Side-chain replacements in an antibody Fv against a PglD N-terminal domain-containing protein

The target, a PglD N-terminal domain-containing protein from Pseudidiomarina: MSLGRLLIVGAGGYGRTVVEAAAMCGWEFIAFVDDGFPAPCWSGHHDVIGDTSSITHVASDFDAAVCAVGNNQVRKEMIALVD

The starting Fv, numbered sequentially along each chain (H: marks heavy-chain residues, L: light-chain residues, and target residues have no prefix): VH: QVQLPESGPRLVKPSETLSLTCSVSGEPINGNVPFWTWIRQHPGKGLEWIGNIYITEEAFYSPSLKTRLTISIDTSKNQFYLRLNSATAADTAVYYCARPKKPLFGDEENDDDDAVWGQGTTVTVSS VL: DIVMTQSPLSLPVTPGEPASISCRSSQSLLDDDGDSQLDWYLQKPGQSPQLLIYLASNRASGVPDRFSGSGSGTYFTLKISRVEAEDVGVYYCMQALEYPVTFGQGTKVEIK

Here is the predicted structure of the unmutated complex.
């Protein structure tokens, strides 16, 4: 049974650590939302598909979400937005 | 192996809509990369980026084409599309669809993850 | 918009000799990870473009080691250490740091 599709909130250094751990767990697809969006990043290290204002729209296509934002107050707000 | 055949009418009349399909084979359209790309090349000229379509259905367009351009994606058909309204002779070009390089997790790079272009389809806009 | 400027636009070469193509951007192409968002493509006659170099200096899969990329920020160079007949075509640099994505004008490499 595959784990499916994982959304990570935050593409900074903590997000990079989270994606490395998640890849070891067998997720089929991993993508990010990050407020550096939009950038084309044709050759890059992260699958950023939206900014944080798009989380509720984007999350419907994902099976799980993880908040990888280092700021505690911002993290609490992002956890409340994800399912 | 990923392939990106472009399809659609090769002759379009002025003022009509130029409409193309990119059929993605070899991987799910929403399974590996965040967005897909249209690029064109006018006869004897260089490459011109047309736009990107994200798997979220959000699109980003070349400013010169933005007012006439729609790019869309259908994950159930594994396809993405180009519609360019009000075609003129200046839209005559070879049209390519493309996939970006797949994102890396950690510091390991996969040789098979490089950017991929379709073979291109020539569209002529002429009466 | 980031303007990409290639030099030269036409480059006649003798097989076996080195060749060099430059690409300048009107703004820095450094991303937040310290990589330069600059790729090099070759379009051989009658073919679609193929990736040669990504992120300024990394060779794509299957690209011979006679091709190398260097540079950072606003100035980039593609070098061919010994040109072969199969290397003819038009070379393009492309920036993907920000929208709109833009290409250089192309450098036509041909045997003289």
């Amino acid at each position: 049974m595959s784990l499916g599709r994982l959304l990570i909130v935050g593409a900074g250094g903590y997000g990079r650590t989270v994606v490395e751990a998640a890849a070891m767990c067998g997720w089929e697809f991993i993508a990010f939302v990050d407020d550096g969006f939009p950038a084309p990043c044709w050759s890059g290290h992260h699958d950023v598909i939206g900014d944080t204002s798009s989380i509720t729209h984007v999350a419907s296509d994902f099976d799980a979400a993880v908040c990888a934002v280092g700021n505690n107050q911002v993290r609490k707000e992002m956890i409340a937005l994800v399912d | 192996q990923v392939q990106l055949p472009e399809s659609g009418p090769r002759l379009v009349k002025p003022s009509e809509t130029l409409s193309l399909t990119c059929s993605v084979s070899g991987e799910p359209i929403n399974g590996n990369v965040p967005f897909w790309t249209w690029i064109r090349q006018h006869p004897g000229k260089g490459l011109e980026w047309i736009g990107n379509i994200y798997i979220t259905e959000e699109a980003f367009y070349s400013p010169s084409l933005k007012t006439r351009l729609t790019i869309s994606i259908d994950t159930s058909k594994n396809q993405f599309y180009l519609r360019l309204n009000s075609a003129t002779a200046a839209d005559t070009a070879v049209y390519y669809c493309a996939r970006p390089k797949k994102p890396l997790f950690g510091d390991e790079e996969n040789d098979d993850d490089d950017a991929v272009w379709g073979q291109g389809t020539t569209v002529t806009v002429s009466s | 918009d980031i303007v990409m400027t290639q030099s030269p636009l036409s480059l006649p070469v003798t097989p076996g000799e080195p060749a060099s193509i430059s690409c300048r951007s009107s703004q820095s192409l450094l991303d937040d990870d310290g990589d330069s968002q600059l790729d090099w493509y070759l379009q051989k006659p009658g073919q679609s473009p193929q990736l040669l170099i990504y992120l300024a200096s990394n060779r794509a899969s299957g690209v011979p080691d006679r091709f190398s990329g260097s540079g950072s920020g606003t100035y980039f160079t593609l070098k061919i250490s010994r040109v072969e007949a199969e290397d003819v075509g038009v070379y393009y640099c492309m920036q993907a740091l920000e929208y709109p994505v833009t290409f250089g004008q192309g450098t036509k490499v041909e045997i003289k």

All structures and binding outcomes here are computational predictions, and none has been measured.

What does H:Tyr54Phe do in CDR-H2? Predicted affinity falls sharply. Both rings lie against Phe37 and Ile49, but only tyrosine has a hydroxyl to hydrogen-bond to the Ala39 backbone. H:Thr56 gains a bond to the Ile49 backbone, yet this does not compensate, so the hydroxyl appears to be an important anchor.

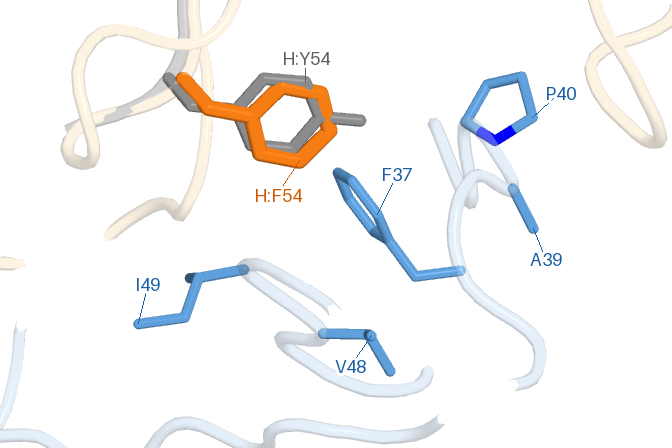
H:Tyr54Phe near Phe37, Ala39 and Ile49, with the old side chain gray, the new one orange and target residues blue. Here and below, any dashes link polar atoms that lie close in one sampled model; the text goes by what most predictions agree on, which may be fewer bonds.

How does H:Asn30Asp + H:Gly31Ala + H:Asn32Leu + H:Ala115Trp fare? It is inferior by the score. In CDR-H1, H:Asp30 keeps the backbone hydrogen bond to Arg5, and the next two positions still only graze the target. In CDR-H3, tryptophan meets Trp42 as alanine did. L:Val101 gains contact with Trp42, but H:Ala98 loses it, H:Phe35 leaves Pro40, and the H:Tyr54 bond to Ala39 disappears. Crowding around Trp42 is plausible, though no single replacement can be blamed.

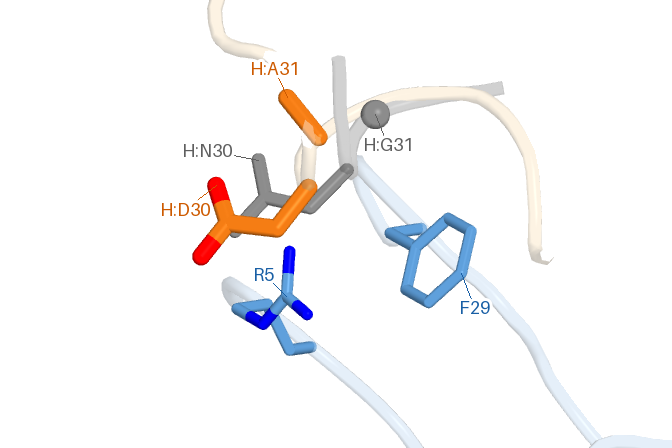
H:Gly31Ala and H:Asn30Asp beside target Arg5 and Phe29.

What about L:Asp33Ala + L:Tyr99Ile? The predicted effect is negative. Alanine removes the CDR-L1 salt bridge to Arg16. In CDR-L3, isoleucine touches Pro38 and Pro40 but misses Ala39, which the broad tyrosine ring also covered. The H:Tyr54 bond to Ala39 and the L:Ala96 contact with Pro40 go too. Lost charge pairing, poorer coverage of this loop, or both could be responsible.

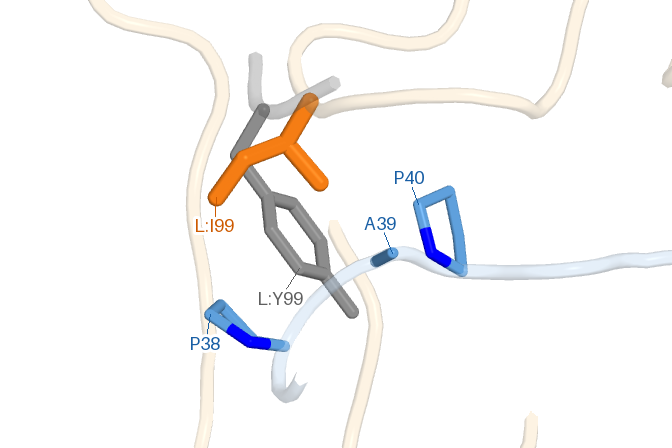
L:Tyr99Ile against target Pro38, Ala39 and Pro40.

What follows from L:Leu55Tyr in CDR-L2? It is predicted to be damaging. Leucine rests on Ser43, while tyrosine also reaches Gly44 and His45 and hydrogen-bonds to the His45 backbone. These contacts do not explain the decline: touching more of the target need not improve a design.

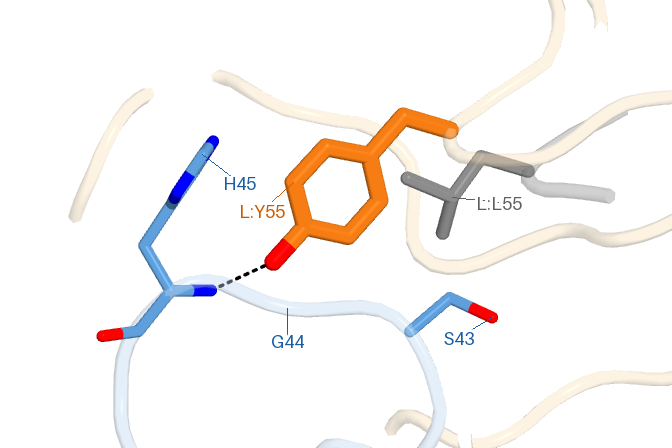
L:Leu55Tyr beside target Ser43, Gly44 and His45.

How does the complex respond to H:Thr56Arg? The predicted effect is strongly negative. In the incumbent, the best design so far, this CDR-H2 threonine sits against Ile49 and makes a backbone hydrogen bond to His57. The variant cannot be placed reliably on the target. A long, charged side chain may be a poor fit beside the hydrophobic Ile49.

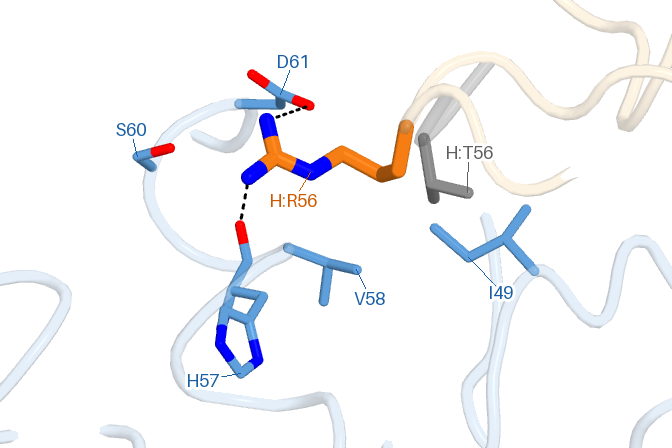
H:Thr56Arg near target Ile49, His57, Val58 and Asp61.

What comes of H:Gly31Glu + H:Phe60Leu + L:Asp39Glu + L:Tyr54Leu? The variant is far inferior by the score, and its binding arrangement is too uncertain to interpret. It replaces aromatic rings at H:Phe60, which covers Phe37 and Pro38, and at framework L:Tyr54, which lies on Ser43. It also lengthens L:Asp39, a hydrogen-bond partner of Ser43, and puts a charge where H:Gly31 skims Arg5, Glu28 and Phe29. Any of these could contribute.

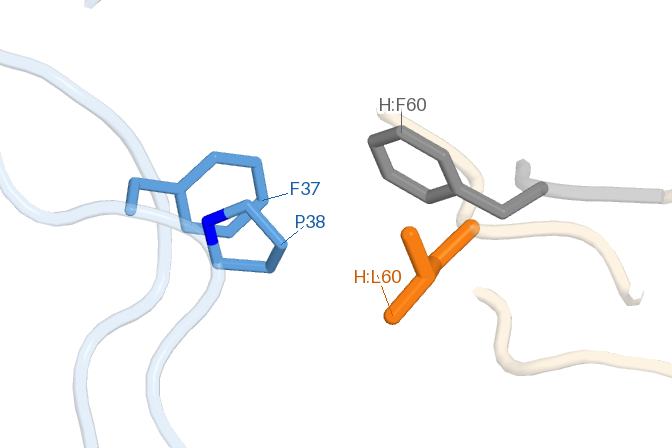
H:Phe60Leu beside target Phe37 and Pro38.

Where does H:Thr37Val + H:Pro100Ile lead? Predicted affinity falls. These CDR-H1 and CDR-H3 positions touch Trp42 before and after, and H:Trp49, H:Asn52 and H:Lys101 now press on it too. However, H:Ala98 loses Trp42, H:Phe35 loses Pro40, and the H:Tyr54 bond to Ala39 breaks. The greasier lining seems to rearrange the pocket at the expense of nearby contacts.

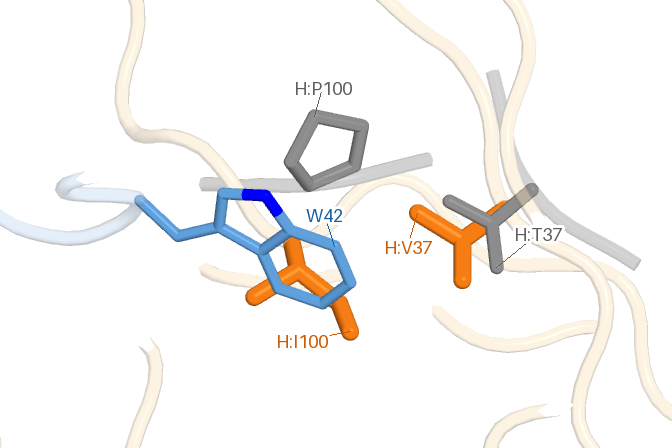
H:Thr37Val and H:Pro100Ile around target Trp42.

What happens with H:Pro100Gly + H:Leu104His in CDR-H3? The pair is predicted to be very damaging. Glycine gives up proline's contact with Trp42, and histidine loses leucine's faint touch on Gly44 and His45. The H:Lys101 backbone bond to Trp42 vanishes, as does packing by H:Ala115 on Trp42 and L:Tyr54 on Ser43, despite new contacts at Val58 and Cys41. Exchanging rigid proline for flexible glycine may loosen the loop.

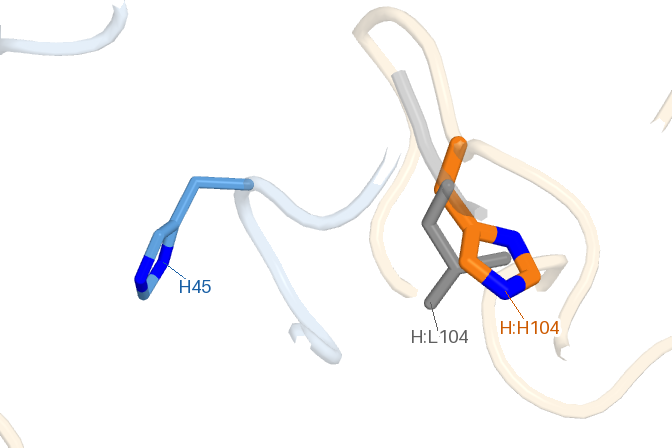
H:Leu104His near target His45, in the variant that also has H:Pro100Gly.

And H:Leu104His alone? The predicted effect is positive, and this variant becomes the incumbent. Histidine makes no lasting contact with the target, but L:Asp33 now meets His45 and L:Ala96 meets Cys41. The benefit may be indirect, perhaps from a more polar residue at a largely unengaged position. This also points to H:Pro100Gly as the cause of the previous loss.

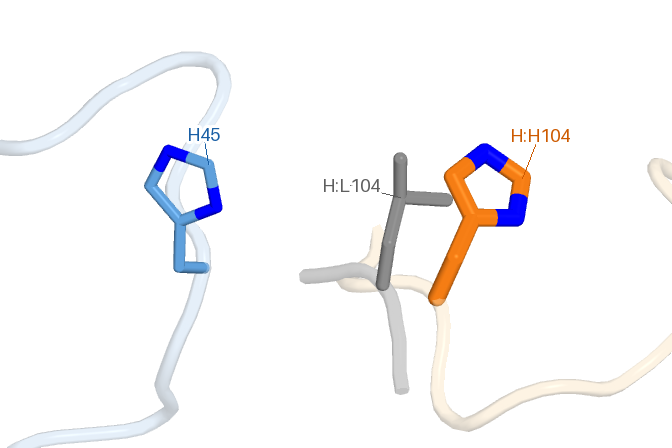
H:Leu104His near target His45.

What does H:Asn32Ser do in CDR-H1? It is predicted to be tolerated, with no clear gain, so the incumbent stays. Asparagine brushes Phe29, serine brushes Phe29 and Asp47, and L:Asp33 slips off His45. Either small polar residue seems adequate at this rim.

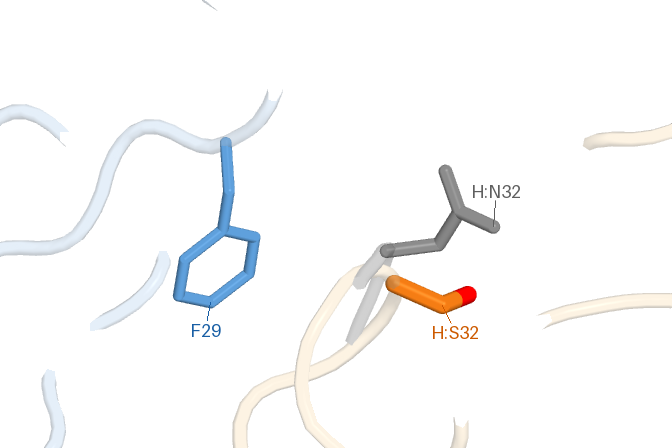
H:Asn32Ser beside target Phe29.

How is L:Val101Asn received in CDR-L3? Predicted affinity drops steeply, and no dependable model of the complex emerges. Valine offers a compact nonpolar surface to Pro40. Asparagine probably suits it poorly because its amide needs hydrogen-bond partners, which a proline ring cannot supply.

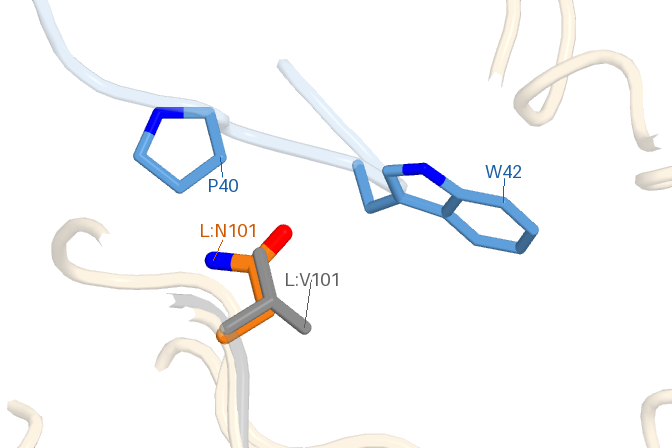
L:Val101Asn, laid onto the incumbent's pose, near target Pro40 and Trp42.

What is the effect of H:Glu58Arg + H:Phe105Tyr? Predicted affinity is essentially unchanged, and neither replacement is kept. Arginine lies against Phe37 as glutamate did, suggesting that this CDR-H2 contact depends more on the carbon chain than on charge. In CDR-H3, tyrosine retains Val19 and Ala23, adds Ile30 and hydrogen-bonds to Asp47. Both replacements may be neutral, or their effects may cancel.

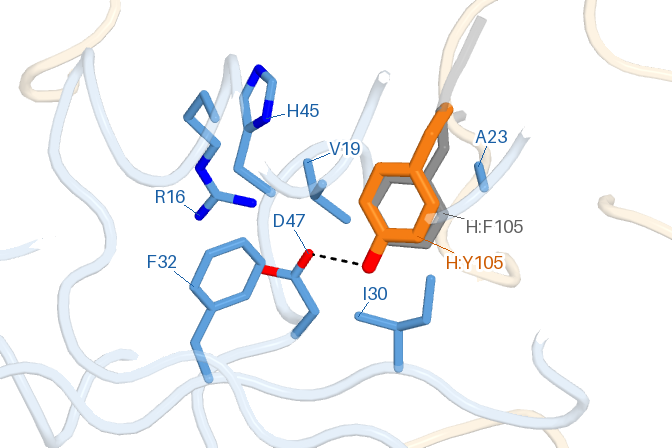
H:Phe105Tyr among target Val19, Ala23, Ile30 and Asp47.

How about H:Pro34Ala + H:Pro103Ala + H:Phe105Tyr + L:Ala96Ser? This variant is superior by the score, and all four replacements carry forward. H:Ala34 keeps proline's contact with Asp47, while H:Ala103 shifts from Asp47 to His46. H:Tyr105 trades Ala23 for Ile30, Phe32 and His46 while holding Val19. In CDR-L3, serine preserves the backbone pairing with Cys41, packs against Pro40 and Trp42, and adds a hydrogen bond to the Trp42 backbone. H:Thr56 also reaches Val58. The new bond and the reseated ring are plausible contributors, but neither is isolated.

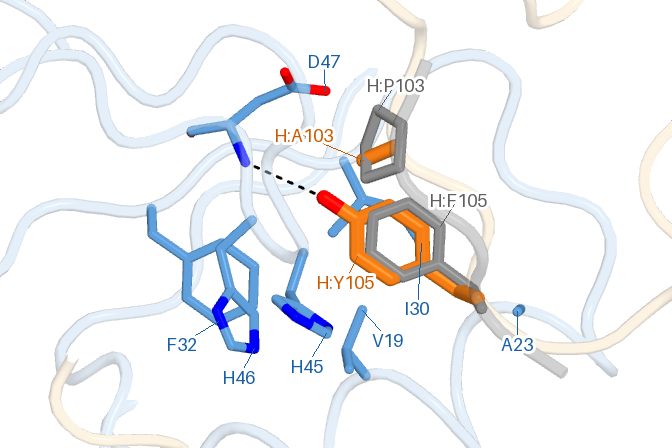
H:Phe105Tyr and H:Pro103Ala near target Val19, Ile30, Phe32, His46 and Asp47.

What does H:Asn32Ser + H:Ala115Pro bring? The pair is predicted to be advantageous and joins the incumbent. Serine, like asparagine, only skims Phe29 and Asp47. Proline takes over alanine's contact with Trp42 and may stiffen the base of CDR-H3. H:Ala34 gains a backbone hydrogen bond to Asp47, which proline there could not have donated, while H:Thr56 leaves Val58 and L:Asp35 leaves His45. The serine alone was neutral in an earlier design, but the proline is untested alone, so the gain belongs to the pair.

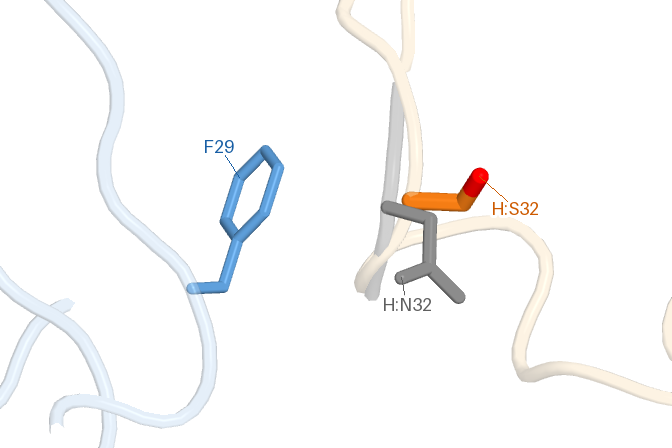
H:Asn32Ser next to target Phe29.

What results from H:Glu57Gly + L:Gln37Leu? The predicted effect is neutral, and the incumbent stands. The CDR-H2 position engages the target with neither residue, and in CDR-L1 leucine rests on Cys41 as glutamine did. New contacts with Gly44 and His45 appear as L:Tyr54 leaves Ser43, apparently an even exchange.

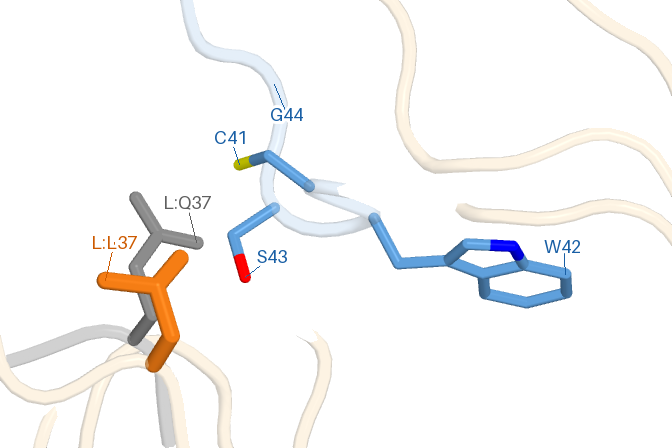
L:Gln37Leu beside target Cys41, Trp42, Ser43 and Gly44.

What does L:Leu30Val change in CDR-L1? The variant is about level by the score and is not adopted. Neither side chain has a persistent target contact, which probably explains why a modest change in size matters so little.

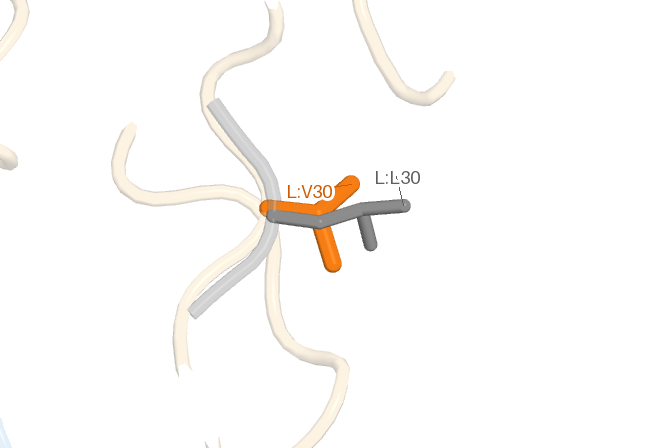
L:Leu30Val, with no target residue close enough to draw.

Which design is best overall? It is the one carrying H:Asn32Ser + H:Pro34Ala + H:Pro103Ala + H:Leu104His + H:Phe105Tyr + H:Ala115Pro + L:Ala96Ser. It is far superior to the start by the score, and its interface is modelled with confidence.

Its sequence: VH: QVQLPESGPRLVKPSETLSLTCSVSGEPINGSVAFWTWIRQHPGKGLEWIGNIYITEEAFYSPSLKTRLTISIDTSKNQFYLRLNSATAADTAVYYCARPKKAHYGDEENDDDDPVWGQGTTVTVSS VL: DIVMTQSPLSLPVTPGEPASISCRSSQSLLDDDGDSQLDWYLQKPGQSPQLLIYLASNRASGVPDRFSGSGSGTYFTLKISRVEAEDVGVYYCMQSLEYPVTFGQGTKVEIK

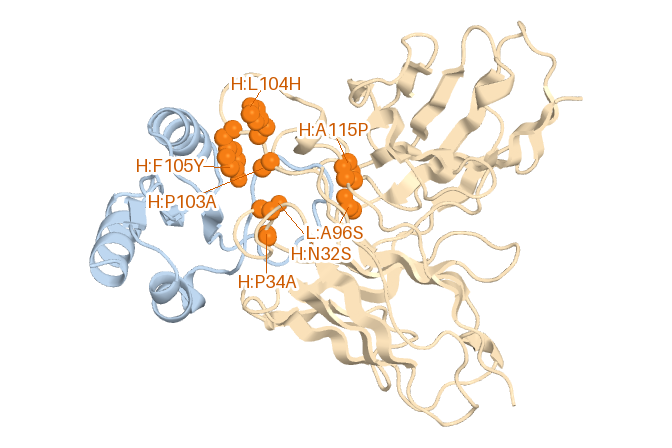
The whole final complex, with the target pale blue, the binder pale orange and side chains that differ from the start as orange spheres.

What does this target want from a binder? The predictions favor a close fit around its loop from Phe37 to Ser43. Trp42 is the centre, enclosed by H:Phe35, H:Thr37, H:Ala98, H:Pro100, H:Pro115, L:Tyr41 and L:Met94. Compact residues at H:37, H:100 and H:115 feature in the best design, whereas variants with bulkier or greasier replacements there, or glycine at H:100, fare worse.

The loop's exposed backbone is best met with hydrogen bonds: the H:Tyr54 hydroxyl to Ala39, H:Lys101 to Trp42, and small, polar L:Ser96 to Cys41 and Trp42. Its nonpolar stretch is covered by the rings of H:Phe60 and L:Tyr99 and by L:Val101, while L:Asp39 supplies a polar partner for Ser43. Beyond the loop, H:Ile55 and H:Thr56 cover Ile49, and aromatic H:Tyr105 lies on Val19 and Ile30, bonding to the His45 backbone in the final model. Nearby, histidine is favored over leucine at H:104.

Peripheral positions such as H:32, H:57 and L:30 appear permissive. The predictions most clearly disfavor removing the H:Tyr54 hydroxyl, placing arginine at H:56 or asparagine at L:101, and enlarging L:Leu55 to tyrosine, even though that adds contacts.